A minibinder for the thioesterase PaaI

A phenylalanine on one helix of the target, acyl-coenzyme A thioesterase PaaI, stands out at this site, next to the edge of a β-sheet. The binder is a 77-residue minibinder. All structures and binding effects described here come from computation, and none is a laboratory measurement.

Target: MNNKQNAAASSRAAFFALINNPLKFKLFLFKKLPAASFSGLRVQELSDNVCIVTVPYKWFSQNPFRSIYFACLAMAAEMSTGILAMANTYKRSPAVSMLVVGLEARFYKKASGLTHFVCNSGIEIMNAVNEAIATNEGRTIRILSSGYNENKELISEFWITWSFKSKHI

Starting binder: GPSFKQAAKRVTVTVDNGDSVETAVLDAPDPDEPELWEIEAVPEDEDSFELWVSNPFGERSFLVRLPGAPRIILEFE

Computed backbone of the complex, before any changes:
């Protein structure tokens, strides 16, 4: 087991300890993702490889057309990928910046109830962050988050392109 | 309503409605300074919305038709 894998595991462990305290995690979200904190987005599941974020129905019922709100879905999709990214960049040395450089969305069905955005790419994100540190070169990856309704039907797909750069001294 | 915000010097927007594709390149006024872009969905009717892409200096809208599995691509530079 090499130093970069140990450092990544330590970062994830520290981040997961943060989210195990609901109050601390709420405060962390308020500071890092204030729009998501006020929007009622909730992390339903988080592991090394998986993050599931829910989008509350109230945003869709407040739209007079009851169609998909792009911004609500985009925030949930980004959050599902971004939490996995933060789990791997949290308190790393050297520091690693993370930035969204692209977003692609495809819509299949109207969202009319609770929507679950699933990202299964935590290992790929971990590898990208580790490579950015190891090479001191930027790494860009394109990550899928898929939105499902309560009937497990695919509502939309979001591809979030993340850029990771080591802040080498 | 809710909006998605992103800092960039340039935003490339593609909206593919299946039967038509619209692409635009939107530049910040200063090529060396990123602007804060706001991306917002404004309802048009039951099956469509306008995608608004704006900064403090200007705005552009794109029609998105939900039937036909439309695709939106945003690239931030």
């Amino acid at each position: 087991m090499n130093n970069k894998q140990n450092a990544a595991a330590s970062s994830r462990a520290a981040f997961f300890a943060l989210i195990n305290n609901p109050l601390k995690f709420k405060l962390f979200l308020f500071k890092k993702l204030p729009a998501a904190s006020f929007s009622g987005l909730r992390v339903q599941e988080l592991s090394d490889n998986v993050c599931i974020v829910t989008v509350p129905y109230k945003w869709f019922s407040q739209n007079p057309f009851r169609s998909i709100y792009f911004a609500c879905l985009a925030m949930a999709a980004e959050m599902s990928t971004g939490i996995l990214a933060m789990a791997n960049t949290y308190k790393r040395s050297p520091a690693v910046s993370m930035l969204v450089v692209g977003l692609e969305a495809r819509f299949y069905k109207k969202a009319s109830g609770l929507t679950h955005f699933v990202c299964n790419s935590g290992i790929e994100i971990m590898n990208a962050v580790n490579e950015a540190i190891a090479t001191n070169e930027g790494r860009t990856i394109r990550i899928l988050s898929s939105g499902y309704n309560e009937n497990k039907e695919l509502i939309s797909e979001f591809w979030i392109t993340w850029s990771f750069k080591s802040k080498h001294i | 309503g809710p909006s998605f915000k992103q800092a960039a010097k340039r935003v490339t927007v593609t909206v593919d409605n299946g039967d038509s594709v619209e692409t635009a390149v939107l530049d910040a006024p200063d090529p060396d300074e990123p602007e804060l872009w706001e991306i917002e969905a404004v309802p048009e009717d039951e099956d469509s919305f306008e995608l608004w892409v704006s900064n403090p200096f200007g705005e552009r809208s794109f029609l998105v038709r939900l039937p036909g599995a439309p695709r939106i691509i945003l690239e931030f530079e």

The starting binder gathers Ile39, Phe49, Leu51, Ile72 and Leu74 around that residue, the target's Phe70. Its sixth strand and the preceding loop pair with the target's backbone from Val101 to Phe107. Each variant makes one replacement in the baseline, the best binder so far.

1. With leucine in place of Ile39, the variant is predicted to perform on par with the baseline. Both isomers pack from the third strand against the target's Phe70. The binder's Leu74 loses that ring while its Phe76 gains the target's Gly102, apparently an even trade. Ile39 stays.

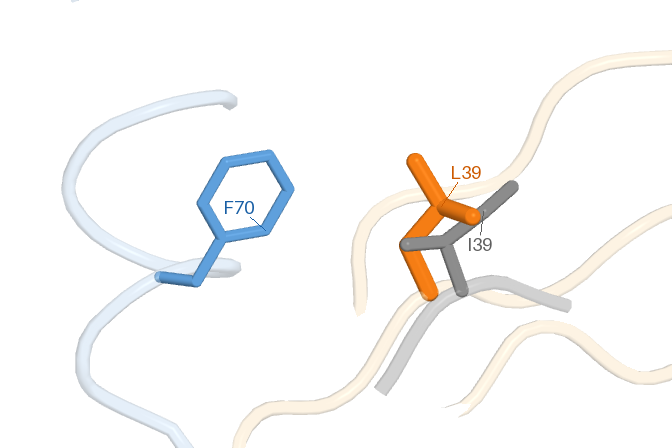
Leucine in place of Ile39 beside the target's Phe70, with the old side chain gray, the new one orange and target residues blue. These views use one predicted model apiece and draw its polar contacts as dashes; the text follows the consensus of the predictions, so the two can differ.

2. The variant with glutamate in place of Pro67 shows better predicted binding. Neither residue makes steady contact with the target from this loop, so the contacts do not explain the gain. A change in loop flexibility or surface charge might contribute. Glu67 joins the baseline.

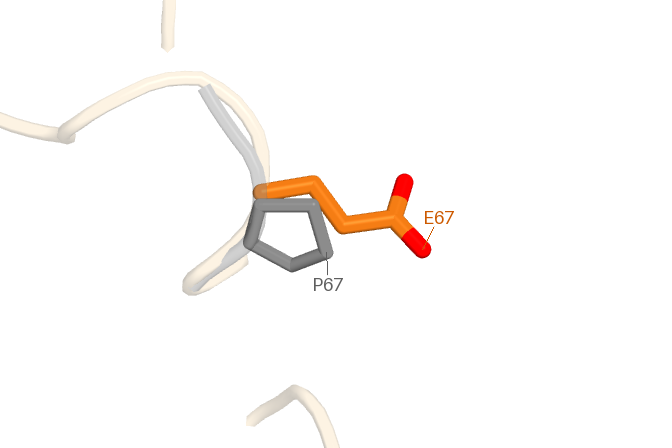
Glutamate in place of Pro67, with no target residue near enough to draw.

3. Isoleucine in place of Ala41 presumably makes the binder far inferior to the baseline. Alanine, on the third strand, fits against the target's Tyr69 and Phe70, whereas isoleucine keeps only Phe70. The binder's Phe4, Pro43 and Leu51 also lose packing, suggesting that the branched side chain pushes the surfaces apart.

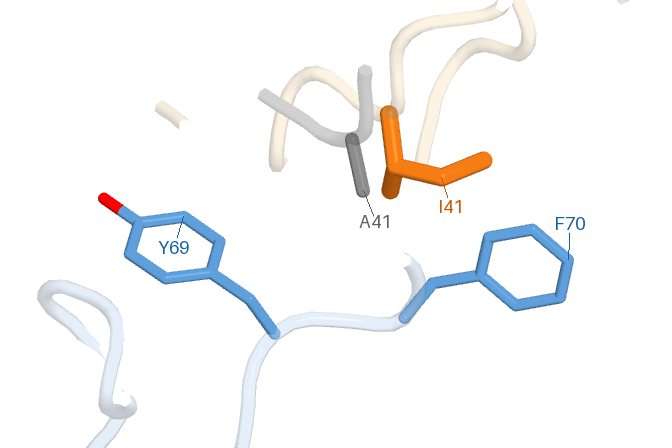
Isoleucine in place of Ala41, with the target's Tyr69 and Phe70.

4. Assessed with leucine in place of Glu46, the binder is predicted to underperform the baseline. This loop residue keeps its backbone hydrogen bond to the target's Lys110, but leucine cannot preserve the salt bridge to that lysine. The lost charge pairing is the likely cost.

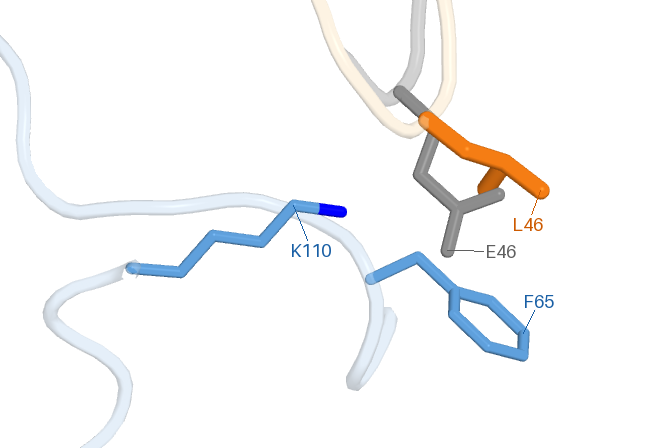
Leucine in place of Glu46, with the target's Phe65 and Lys110.

5. Against the target, the variant with arginine in place of Pro2 performs worse than the baseline in the prediction. Proline, in the N-terminal loop, rests on the target's Cys72, while arginine lies against its Trp59 instead. A compact, nonpolar ring may suit this spot better than a long, charged chain.

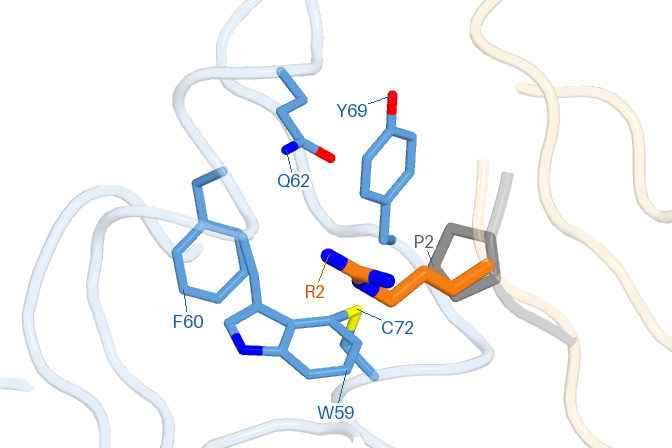
Arginine in place of Pro2, with target residues including Trp59, Tyr69 and Cys72.

6. The variant with glutamate in place of Arg71 shows much poorer predicted binding. Arginine, on the sixth strand, forms a salt bridge with the target's Glu104. Glutamate pairs with the target's Arg106 instead, but sits close to the like charge of Glu104, and the binder's Phe4 and Pro43 lose packing. Repulsion and a disturbed fit seem to outweigh the new bridge.

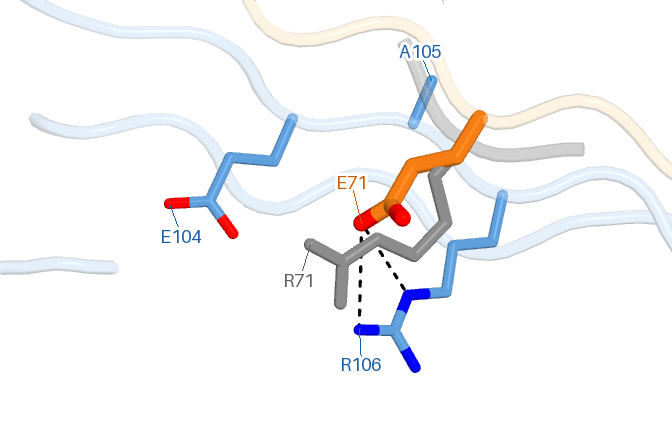
Glutamate in place of Arg71, with the target's Glu104, Ala105 and Arg106.

7. Serine in place of Asp45 presumably leaves binding on par with the baseline. Aspartate, on the third strand, only grazes the target's Phe65, and serine has no lasting contact. The binder's Pro43 loses the target's Tyr69 at no evident cost. Asp45 is retained.

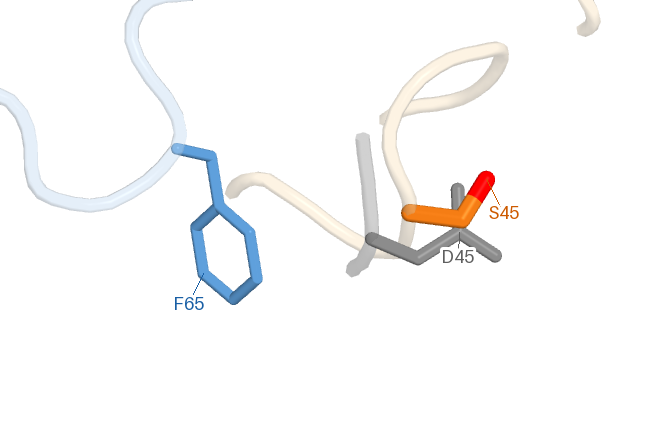
Serine in place of Asp45, with the target's Phe65.

8. With alanine in place of Ile72, the binder is expected to underperform the baseline. The sixth strand keeps its backbone hydrogen bond to the target's Ala105, but a methyl group no longer reaches the target's Phe70 and Phe107. Packing elsewhere is both gained and lost. The gap left between the two rings probably accounts for the decline.

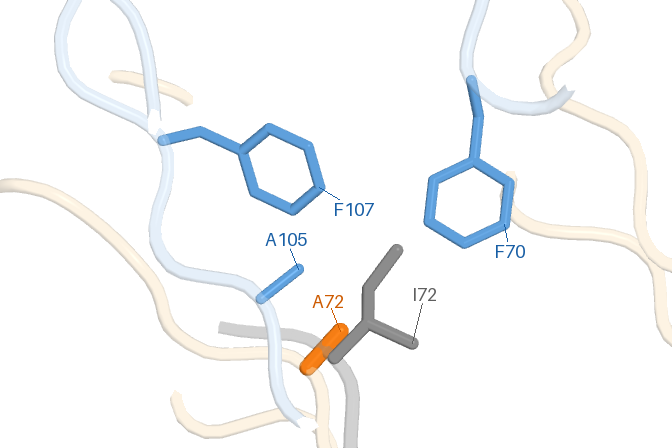
Alanine in place of Ile72, with the target's Phe70, Ala105 and Phe107.

9. With asparagine in place of Phe76, the variant is computed to perform far worse than the baseline. Phenylalanine, near the end of the sixth strand, covers the target's Val100 and Val101. Asparagine keeps the contacts with Val101 but trades packing on Val100 for a hydrogen bond to its backbone. The binder's Gln6 loses its own bond to that backbone, and its Ile39 leaves the target's Phe70. A polar group appears a poor substitute for hydrophobic cover.

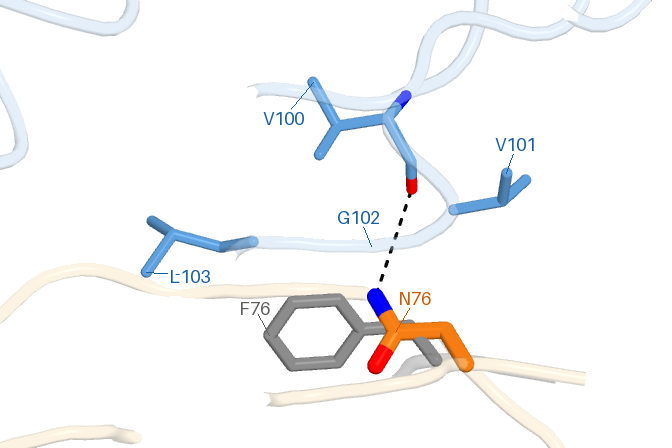
Asparagine in place of Phe76, with the target's Val100 through Leu103.

10. The variant with glutamate in place of Leu51 shows much poorer predicted binding. Leucine packs from the fourth strand onto the target's Phe70. With glutamate, no reliable bound arrangement emerges, so its contacts are unknown. Burying a carboxylate in this hydrophobic cluster would plausibly be costly.

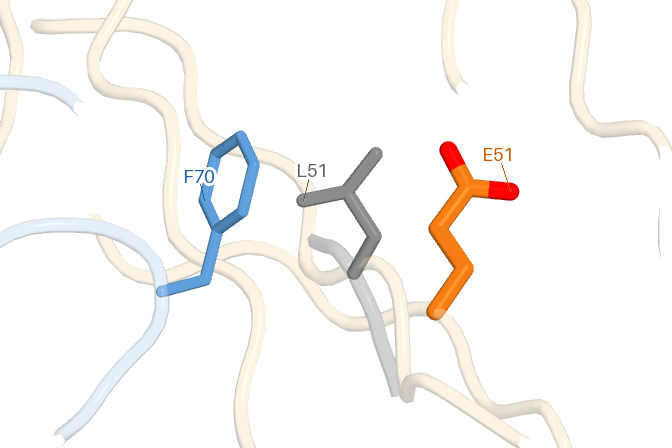
Glutamate in place of Leu51, overlaid on the baseline's pose beside the target's Phe70.

11. Alanine in place of Val11 presumably makes the binder far inferior to the baseline. Neither residue touches the target consistently, so the interface offers no explanation. Valine favors β-structure more than alanine does, and may support the binder's fold from its first strand.

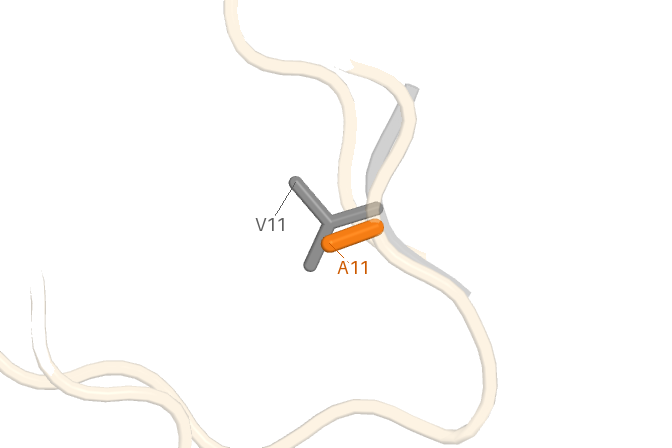
Alanine in place of Val11, with no target residue close enough to show.

12. Assessed with arginine in place of Phe76, the binder is predicted to underperform the baseline by a wide margin. Phenylalanine lies on the target's Val100 and Val101, but the arginine variant cannot be placed on the target with confidence. Together with the asparagine result, this suggests that the position needs hydrophobic character, which length alone does not supply.

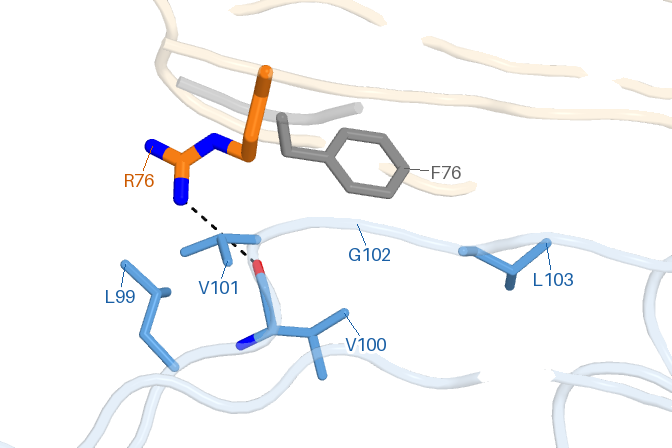
Arginine in place of Phe76, with the target's Leu99 through Leu103.

13. Against the target, the variant with glycine in place of Ala69 is modelled as performing on par with the baseline. Alanine, in the loop before the sixth strand, packs on the target's Tyr108 and hydrogen-bonds through its backbone to the target's Arg106. Glycine merely brushes the target's Arg106 and Phe107, so the original contacts seem dispensable. Ala69 remains.

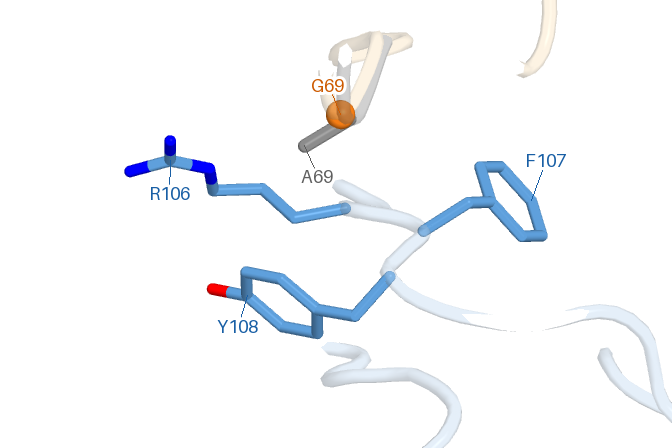
Glycine in place of Ala69, with the target's Arg106, Phe107 and Tyr108.

14. The variant with glutamine in place of Pro70 shows much poorer predicted binding. Both residues pack on the target's Phe107, but only proline makes the backbone hydrogen bond to it. The binder's Phe4 also loses the target's Glu78 and Leu103. Proline's rigidity may hold the loop in position for strand pairing.

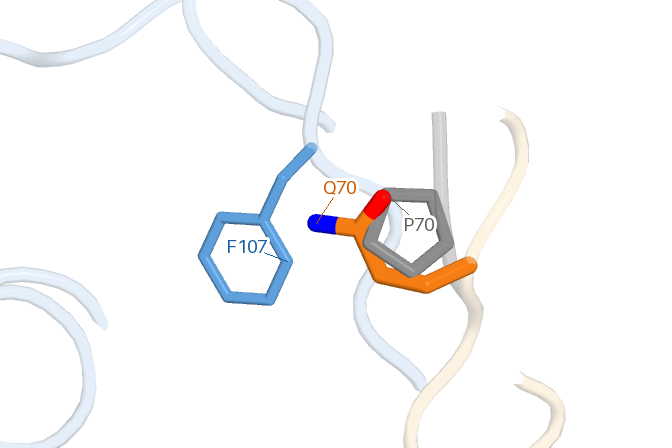
Glutamine in place of the binder's Pro70, with the target's Phe107.

15. Phenylalanine in place of Ala41 presumably makes the binder inferior to the baseline. The new residue keeps the target's Phe70, gives up its Tyr69 and reaches its Ser67 and Ala71, adding a backbone hydrogen bond to Ser67. However, the binder's Phe4 loses the target's Ala71 and Ala74, and its Ile39 loses Phe70. As with isoleucine, added bulk seems to displace neighbors.

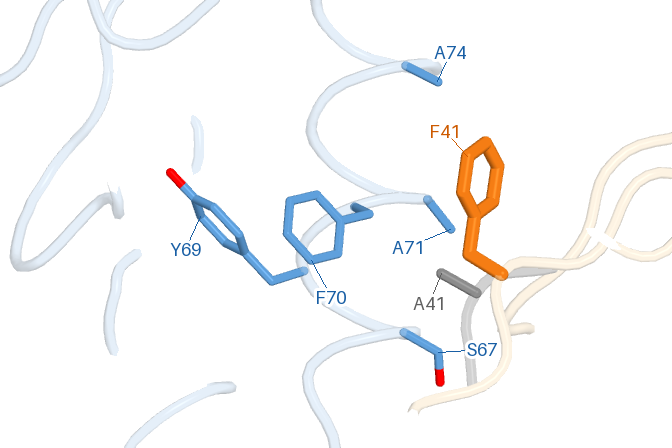
Phenylalanine in place of Ala41, with target residues including Ser67, Phe70 and Ala71.

16. With serine in place of Ala41, the binder is predicted to outperform the baseline. Alanine's packing on the target's Tyr69 and Phe70 gives way to a hydrogen bond with the Phe70 backbone, and the binder's Phe76 gains the target's Gly102. Serine likely adds a polar contact without the crowding of the larger residues. Ser41 joins Glu67 in the baseline.

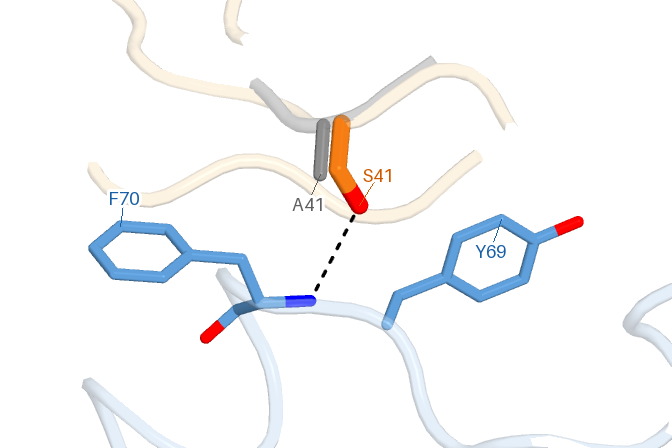
Serine in place of Ala41, with the target's Tyr69 and Phe70.

17. With aspartate in place of Glu59, the variant is expected to perform on par with the baseline. This fifth-strand position keeps its charge and has no steady target contact in either form, which fits the neutral result. Glu59 is kept.

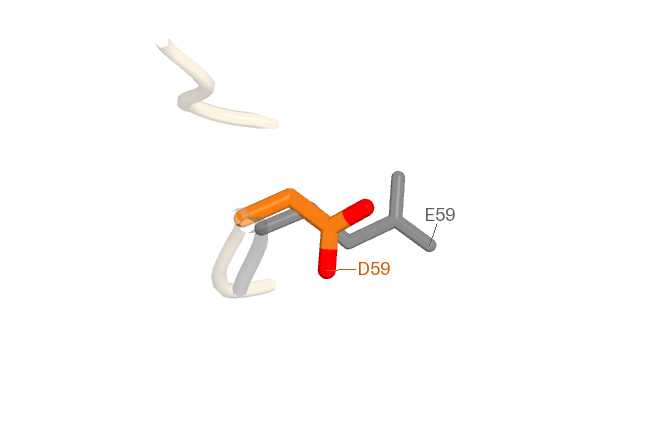
Aspartate in place of Glu59, with no target residue near enough to appear.

The best design carries glutamate in place of Pro67 and serine in place of Ala41. It is predicted to bind far better than the starting binder, with a confidently modelled interface.

Final binder: GPSFKQAAKRVTVTVDNGDSVETAVLDAPDPDEPELWEIESVPEDEDSFELWVSNPFGERSFLVRLEGAPRIILEFE

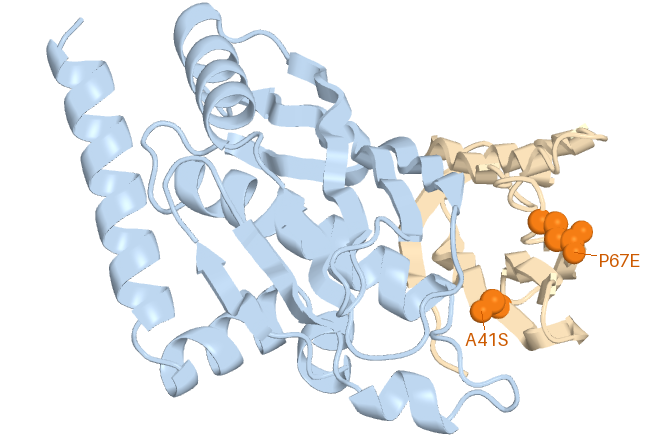
The whole final complex, with the target pale blue, the binder pale orange and the side chains that differ from the start as orange spheres.

The predictions favor a binder that surrounds the target's Phe70 with hydrophobic side chains and extends its sheet. On the binder, that means leucine at 51, either isoleucine or leucine at 39, and isoleucine at 72 to reach the target's Phe107 as well. The binder's Pro70 and Phe76 secure the two ends of the paired segment, while its Pro2 and Phe4 rest on the target's helices. Binder position 41 favors a small residue, with serine the best of those tried.

The predictions also favor complementary charges, with the binder's Arg71 facing the target's Glu104 and its Glu46 near the target's Lys110. Glu67 and Val11 are worth keeping on the binder despite lacking steady contacts, while positions 45, 59 and 69 tolerate the modest replacements tried. The changes to avoid are bulk at 41, a negative charge at 51 or 71, polar or charged residues at 76, shrinking Ile72, and giving up proline at 2 or 70.